Mutating an antibody Fv against a cyanobacterial ester cyclase

The residue to get your bearings from is a phenylalanine on a helix of the target, an ester cyclase from Cyanophyceae. In the starting model, aromatic side chains from the antibody gather around its ring. All structures and binding effects here are computed estimates, and none has been tested at the bench.

Target sequence (possibly one domain of the protein): MSCTENCGIDALRVYHESFFDDFFAAFPDIQIEIVQQVAEGDRVVSYIISHGKHSGSFYGIAPTGRSISTSVIRIDRVQDGKIAEHWSVSDAAGLMQQLQS

Starting Fv: VH: DVQLQESGPSLVKPSQTLSLTCSVTGDSILSRPYSWIRKFPGNRLEYMGYVFVFDYNYYNPSLKSRISITRDTSKNQYYLDLNSVTTEDTATYYCANNGLDYWGQGTLVTVSA VL: DIVLTQSPATLSVTPGNSVSLSCRASQSIEALLHWYQQKSHESPRLLIKYADELESGIPSRFSGSGSGTDFTLSINSVETEDFGMYFCQQDYNRNRTFGGGTKLEIK

Computed backbone of the complex, before any changes:
Amino acid sequence: MSCTENCGIDALRVYHESFFDDFFAAFPDIQIEIVQQVAEGDRVVSYIISHGKHSGSFYGIAPTGRSISTSVIRIDRVQDGKIAEHWSVSDAAGLMQQLQS
Amino acid sequence: DVQLQESGPSLVKPSQTLSLTCSVTGDSILSRPYSWIRKFPGNRLEYMGYVFVFDYNYYNPSLKSRISITRDTSKNQYYLDLNSVTTEDTATYYCANNGLDYWGQGTLVTVSA
Amino acid sequence: DIVLTQSPATLSVTPGNSVSLSCRASQSIEALLHWYQQKSHESPRLLIKYADELESGIPSRFSGSGSGTDFTLSINSVETEDFGMYFCQQDYNRNRTFGGGTKLEIK
């Protein structure tokens, strides 16, 4: 469930769509907070917090109704106004801990 | 409270591009997805898609390459462009927030020669 | 696409009586089903979220139930202001779909 390595645009697009579908199904009220962004050259680094209510099944965990906040740091290489490459690190353990507590 | 208001032409000719604006107050359009929905004559509702950050846009597959939803964060507005319209695109167009709990008043767009 | 089938298409009722409106999904959508009311020349109004959660400001005579594929909107003691169209909508995936609607009209 992570694209923590350099992914080509086609592989990134497939992973990005599949993960977002899974996340949206569980947290359809998604809100993204951009905490900080920095850019150099054609790369943008974003520190974000995703917010949502656990309203659907997620990785085998039945809906708990809990509100979650999960941090992601992402690096995007932008080409022609579009994301050409994407890397990210997320707090998967923290998210699972929120869903189980 | 979020408030949304549609604006744009009420009449568009076939083969042209239908372009609408939604003005949003009470929430930032960057923080969550913002949607377009349309209602056809005969009371059928169709979800058209949303705009969101990081290219997380979504478009209804039935609209494929004809639809584009864009935004201008400095104005807190987002836009619908629907290309190559036909009379079957005649509908009332609504903008709405992600939860679909706040809707604009709707604007009737007629596609006619 | 996930198809939502609403029945009946039209429901005639005398004010004061209670009614139930049905929405059936073509596959399980868990509890990710919402209900809307739309009166003539107005925008849709959210009534019920997640099958059974009453939206703030909506009268308590409205209630929802169901999960999986079969969902019900109930209106106890229908009032004249309740007449109009009712739609269900699923949030199970991003390709959100709506039911065809039920028209609630005075008998």

HC and LC mark the antibody's heavy and light chains, numbered sequentially along each chain, and residues without either label belong to the target. That phenylalanine is Phe20, on the helical face running from His16 to Ala25. The HC also reaches the Pro28 to Ile30 loop and strand residues such as Ile32, Ile48 and Arg74. The LC meets Asp21, Phe24, Pro28 and the stretch from Lys53 to Ser57. Each design is compared with the baseline, meaning the best sequence up to that point.

Design 1. Tyrosine in place of HC Asp55, in CDR-H2, brings no predicted departure from the baseline. The aspartate lies against Ile83 and hydrogen bonds to its backbone. Tyrosine bonds to the backbone of Gly81 and Lys82 instead, resting against Lys82 and Ile83. It looks like an even trade, and the aspartate stays.

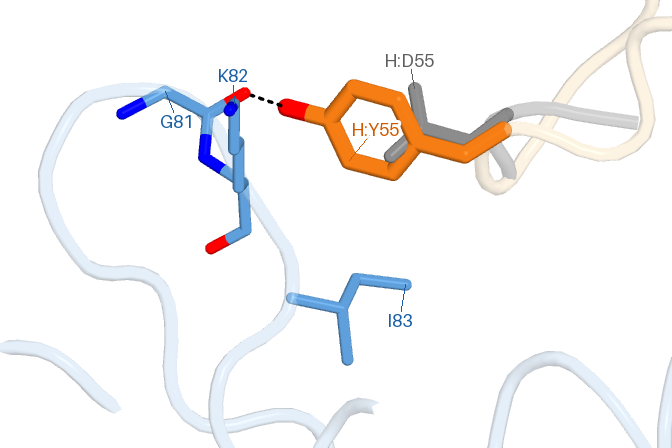
Tyrosine in place of HC Asp55 beside Gly81, Lys82 and Ile83, with the old side chain gray, the new one orange and target residues blue. Dashes in these pictures mark polar contacts in a single prediction; only those that persist from model to model count as bonds in the text.

Design 2. With isoleucine in place of HC Tyr56, also in CDR-H2, predicted affinity falls. The tyrosine lies against His16 and Phe20 and hydrogen bonds to Arg74. The mutant cannot be placed reliably on the target, so its contacts are unknown. A short, branched side chain may be a poor substitute for a flat ring here.

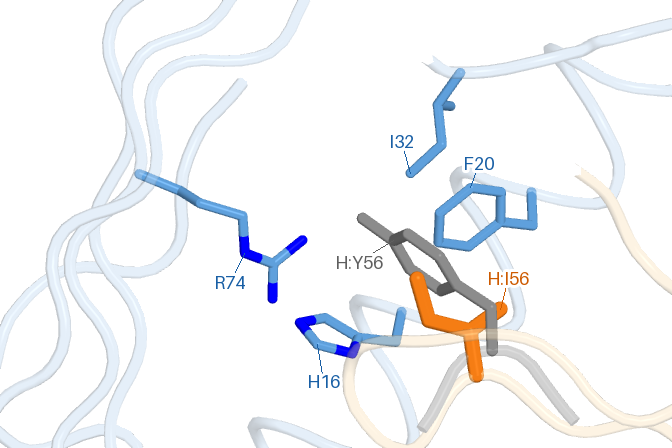
Isoleucine in place of HC Tyr56, with His16, Phe20, Ile32 and Arg74.

Design 3. Tryptophan in place of HC Asn98, in CDR-H3, comes out unfavorable in the prediction. It keeps the asparagine's hydrogen bond to the Pro28 backbone and adds contact with Phe24, Pro28 and Asp29. Elsewhere, HC Pro33 trades Ile30 for Phe24, LC Glu30 loses a bond to Ser57, and LC Arg94 leaves Phe20. The large ring probably makes room at its neighbors' expense.

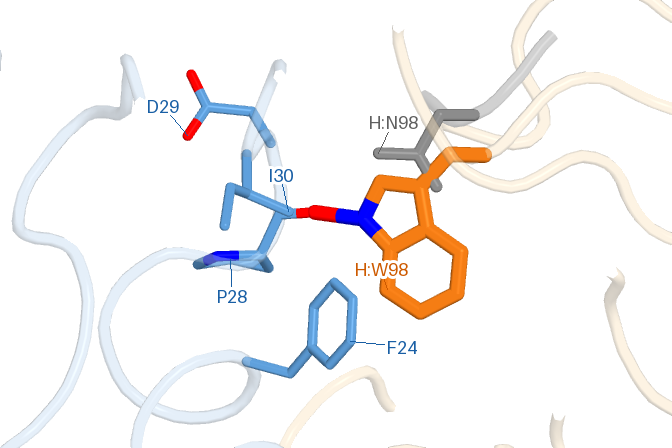
Tryptophan in place of HC Asn98, with Phe24, Pro28, Asp29 and Ile30.

Design 4. Threonine in place of LC Glu30, in CDR-L1, gives a computed affinity about equal to the baseline's. Glutamate hydrogen bonds to the side chain and backbone of Ser57, whereas threonine makes no lasting contact. Those bonds seem dispensable in this background, perhaps because water can replace them. The glutamate is retained.

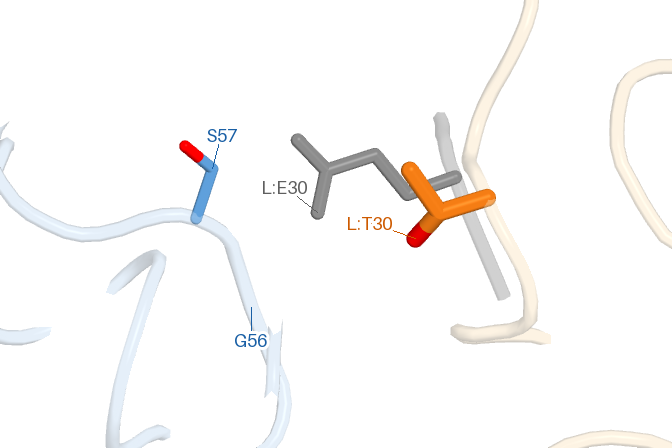
Threonine in place of LC Glu30, with Gly56 and Ser57.

Design 5. Isoleucine in place of LC Asp91, in CDR-L3, is predicted to be highly beneficial. Both residues sit against Pro28, but a carboxylate is costly to strip of water beside a nonpolar ring, and isoleucine likely removes that cost. HC Pro33 also gains Phe24, and new hydrogen bonds involving backbone atoms link HC Phe54 to His16 and HC Asn98 to Ile30. LC Arg94 gives up Phe20 and Phe24. This becomes the baseline.

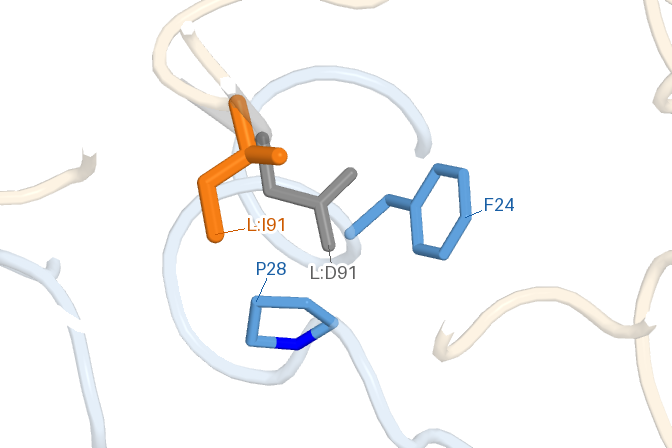
Isoleucine in place of LC Asp91, with Phe24 and Pro28.

Design 6. With phenylalanine in place of HC Tyr56, the modeled Fv holds the target about as firmly. The hydroxyl's bonds, which in this baseline reach both His16 and Arg74, disappear, while the ring stays against His16 and Phe20. Taken with design 2, this suggests the ring matters more than the hydroxyl. Tyrosine stays.

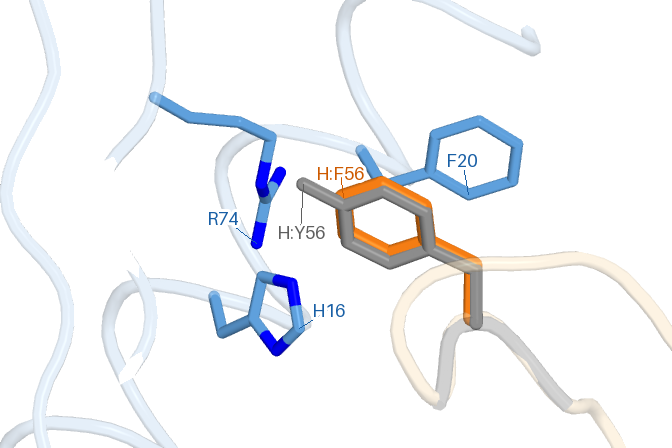
Phenylalanine in place of HC Tyr56, with His16, Phe20 and Arg74.

Design 7. Lysine in place of LC Tyr92, in CDR-L3, is a predicted improvement over the baseline. Either residue only grazes Ala25, so the contacts do not explain the gain. A positive charge might suit this rather acidic target, but that is a guess. The lysine joins the baseline.

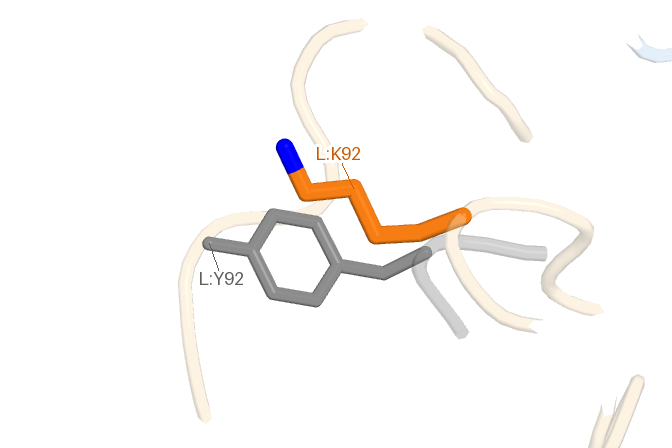
Lysine in place of LC Tyr92, with no target residue near enough to draw.

Design 8. With tryptophan in place of HC Phe54, in CDR-H2, expected affinity stays about level. Phenylalanine sits on the strand residues Ser46, Ile48 and Arg74. Tryptophan keeps Ile48 and Arg74 and exchanges Ser46 for Ile32 and Ile83, while HC Tyr56 loses its bond to His16. There seems to be room for a larger ring but no net reward, so phenylalanine remains.

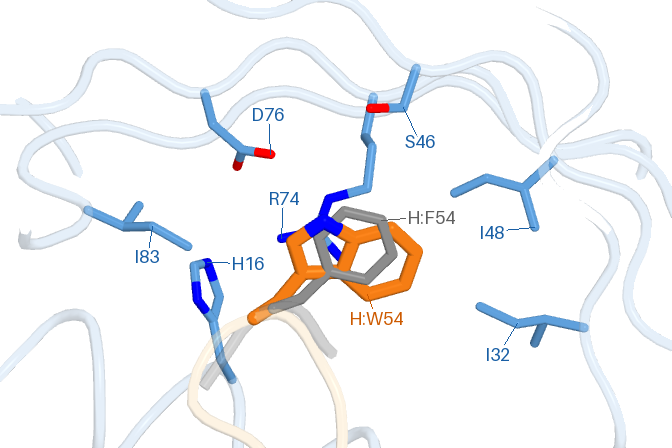
Tryptophan in place of HC Phe54, with surroundings that include Ile32, Ser46, Ile48, Arg74 and Ile83.

Design 9. Leucine in place of HC Phe54 is strongly unfavorable in the model. It still reaches Ile48 and Arg74 but loses Ser46. The effect spreads, with HC Pro33 coming off Phe24 and HC Tyr50 off Phe20. Since tryptophan is tolerated, I infer that this spot needs a broad aromatic face, which can also lie flat against arginine.

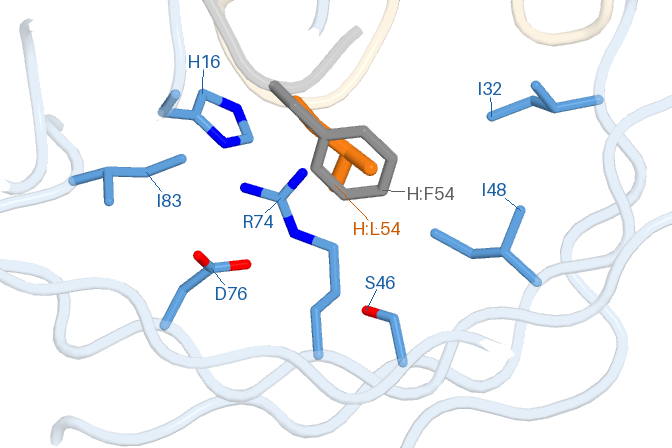
Leucine in place of HC Phe54, with surroundings that include Ser46, Ile48 and Arg74.

Design 10. Here valine is in place of HC Ile29 in CDR-H1, with asparagine in place of HC Gly99 and proline in place of HC Leu100 in CDR-H3. The predicted affinity exceeds the baseline's. None of these positions touches the target consistently, before or after, yet HC Phe52 now meets Ile30, HC Val53 meets Ile32, and HC Asn98 meets Asp29. Altered loop shape is a plausible cause, though no single mutation can be credited. All three are carried forward.

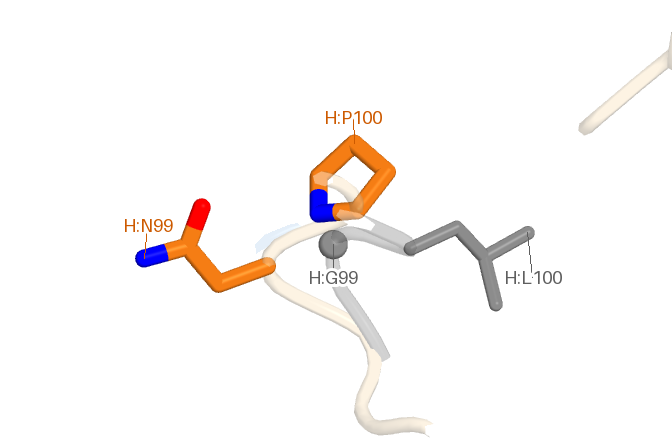
Asparagine in place of HC Gly99 and proline in place of HC Leu100, with no target residue near enough to draw.

Design 11. Leucine in place of LC Glu30 is predicted to be very detrimental. In this baseline, glutamate lies along Gly56 and Ser57 as well as bonding to Ser57. Leucine only brushes them, and LC Leu32 loses Gly56. Threonine also gave up the bonds, at no evident cost, so their loss alone is an incomplete explanation. Leucine may suit this polar loop poorly, or the position may matter more in the newer baseline.

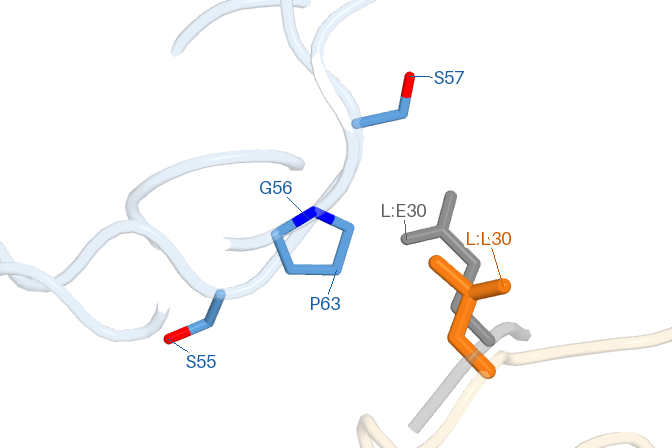
Leucine in place of LC Glu30, with Ser55, Gly56, Ser57 and Pro63.

Design 12. With aspartate in place of LC Arg96, in CDR-L3, the modeled Fv holds the target less firmly. Arginine lies against Phe24 and hydrogen bonds to the Pro28 backbone. Aspartate does neither, presumably because it is too short and cannot donate a bond to a carbonyl. HC Pro33 loses Phe24 as well.

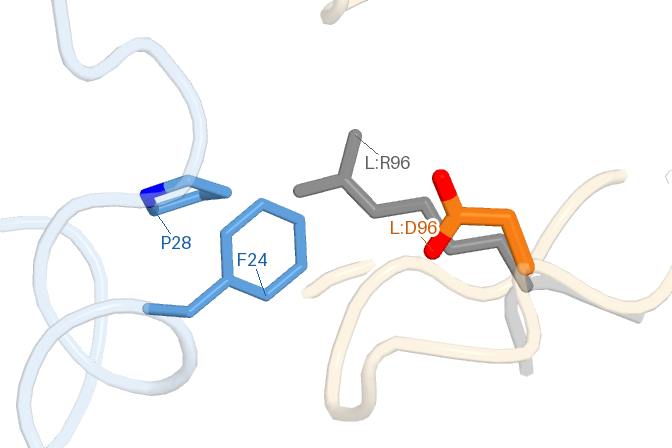
Aspartate in place of LC Arg96, with Phe24 and Pro28.

Design 13. Tryptophan in place of HC Phe52, in CDR-H2, gives a predicted decline from the baseline. Both rings touch Phe20, Ile30 and Ile32. However, HC Pro33 loses Ile30, and HC Phe54 and HC Tyr56 lose their hydrogen bonds to His16. This hydrophobic patch appears well filled already, so extra bulk may displace the neighbors.

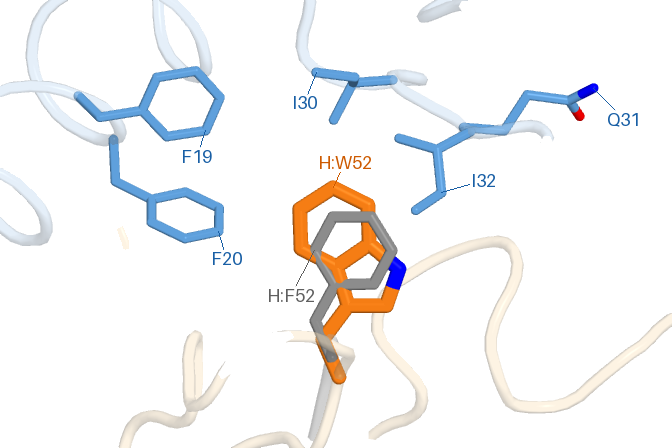
Tryptophan in place of HC Phe52, with Phe19, Phe20, Ile30, Gln31 and Ile32.

Design 14. With phenylalanine in place of HC Ser31, leucine in place of HC Phe52 and tryptophan in place of LC Tyr50, predicted affinity falls sharply. In CDR-H1, HC Phe31 keeps the backbone bond to Ile32 and adds contact with Ile32 and Ile34. HC Leu52 holds Ile32 but trades Phe20 and Ile30 for Phe24. In CDR-L2, LC Trp50 keeps Ser55 and swaps Pro28 for Lys53. HC Tyr50 also leaves Phe20 and Phe24. Thinner coverage of Phe20 is a reasonable suspect, but the mutations cannot be separated.

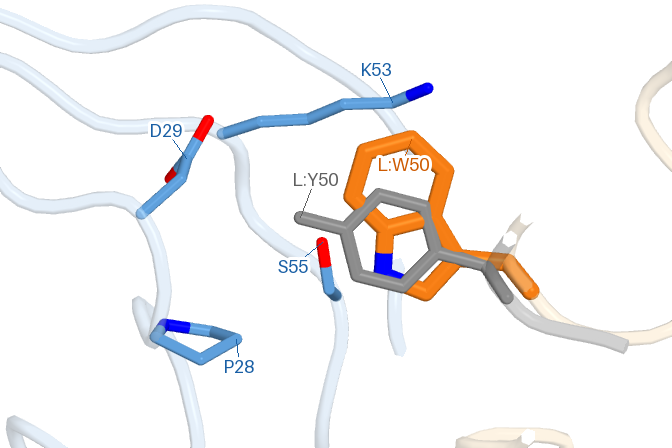
Tryptophan in place of LC Tyr50, with Pro28, Asp29, Lys53 and Ser55.

Design 15. Glycine in place of HC Phe52, tyrosine in place of HC Phe54 and aspartate in place of LC Glu30 are together computed to be strongly unfavorable. Glycine gives up Phe20, Ile30 and Ile32. HC Tyr54 shifts from Ser46 and Arg74 toward Phe20 and Ile32, keeping Ile48 and bonding to Ser50, as though partly filling the vacancy. The shorter LC Asp30 only skims Ser57. Any of these changes could contribute.

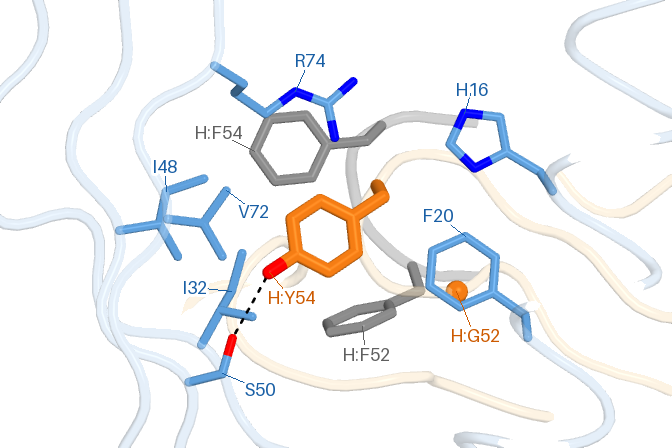
Tyrosine in place of HC Phe54 and glycine in place of HC Phe52, with surroundings that include Phe20, Ile32, Ile48, Ser50 and Arg74.

Design 16. Phenylalanine in place of HC Tyr58, in CDR-H2, gives a predicted affinity that roughly matches the baseline's. Neither ring engages the target consistently, so the hydroxyl probably has little to do with binding. Tyrosine is kept.

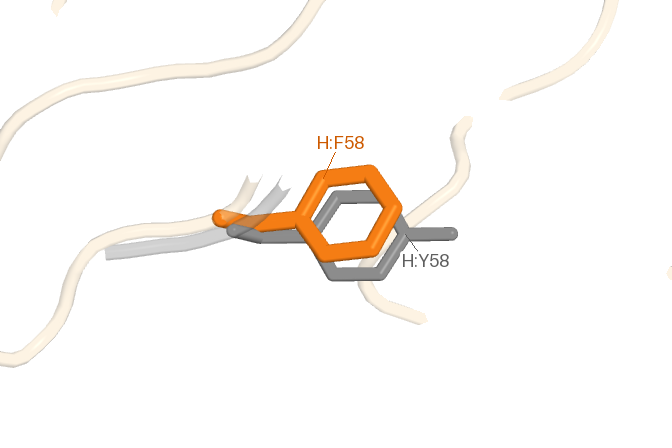
Phenylalanine in place of HC Tyr58, with no target residue near enough to draw.

Design 17. Arginine in place of HC Ser31, methionine in place of HC Asn98 and valine in place of LC Arg94 are jointly predicted to be detrimental. HC Arg31 preserves the backbone bond to Ile32 and adds contact with Gln31. HC Met98 touches Phe24 but abandons Asp29 and the bonds to the Pro28 and Ile30 backbone. LC Val94 still touches Asp21 but cannot form the salt bridge, and LC Arg96 loses its bond to Pro28. The lost polar contacts may well explain the result, though their shares are unknown.

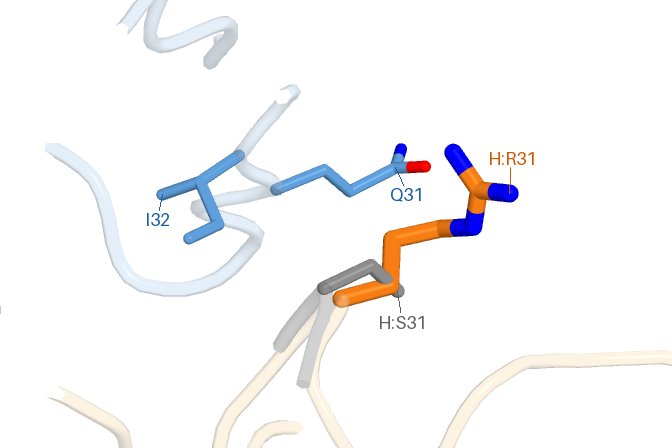
Arginine in place of HC Ser31, with Gln31 and Ile32.

Design 18. With aspartate in place of LC Leu32, in CDR-L1, the modeled Fv holds the target far less firmly. Leucine covers Ser55 and Gly56, whereas aspartate merely grazes Ala25. HC Arg32 gains bonds to Asp29 and Gln31, but HC Tyr50 loses Phe20 and HC Phe54 its bond to His16. A charge at this covered spot probably shifts the whole Fv.

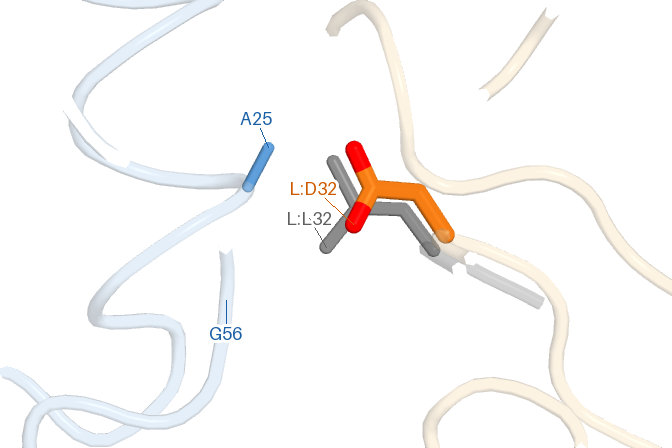
Aspartate in place of LC Leu32, with Ala25 and Gly56 shown and the old binder laid onto the new pose.

The best overall is design 10, which carries LC Ile91, LC Lys92, HC Val29, HC Asn99 and HC Pro100. It is predicted to bind far better than the starting Fv, and its interface is modeled with confidence.

Final Fv: VH: DVQLQESGPSLVKPSQTLSLTCSVTGDSVLSRPYSWIRKFPGNRLEYMGYVFVFDYNYYNPSLKSRISITRDTSKNQYYLDLNSVTTEDTATYYCANNNPDYWGQGTLVTVSA VL: DIVLTQSPATLSVTPGNSVSLSCRASQSIEALLHWYQQKSHESPRLLIKYADELESGIPSRFSGSGSGTDFTLSINSVETEDFGMYFCQQIKNRNRTFGGGTKLEIK

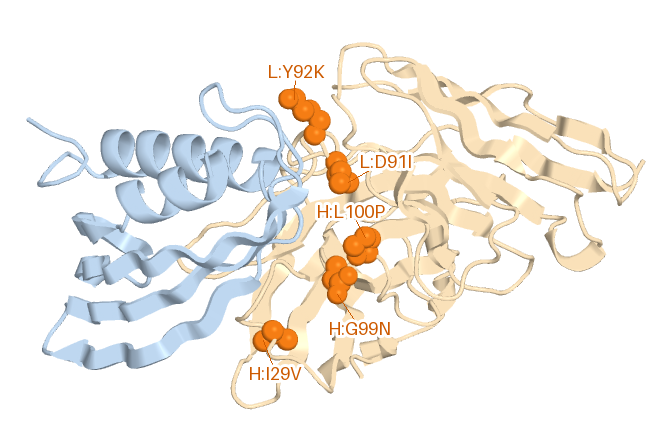
The final complex, with the target pale blue, the binder pale orange and side chains that differ from the start as orange spheres.

So what does this target want? The predictions favor an aromatic CDR-H2 across its helix and strands: phenylalanine at HC 52 against Phe20, Ile30 and Ile32, phenylalanine or tryptophan at HC 54 over Ile48 and Arg74, and tyrosine or phenylalanine at HC 56 against His16 and Phe20. On the LC, they favor nonpolar side chains at 91 against Pro28 and at 32 against Ser55 and Gly56, along with lysine at 92 for reasons that remain unclear.

Among polar contacts, they favor LC Arg96 and HC Asn98 bonding to the backbone of the Pro28 loop, and a polar residue such as glutamate at LC 30 near Ser57. The salt bridge from LC Arg94 to Asp21 also seems worth keeping, although it is never tested alone. The modeled results argue against aspartate at LC 32, 91 or 96, leucine at LC 30, aliphatic replacements for the rings at HC 54 and 56, and tryptophan at HC 52 or 98, where added bulk appears to cost neighboring contacts.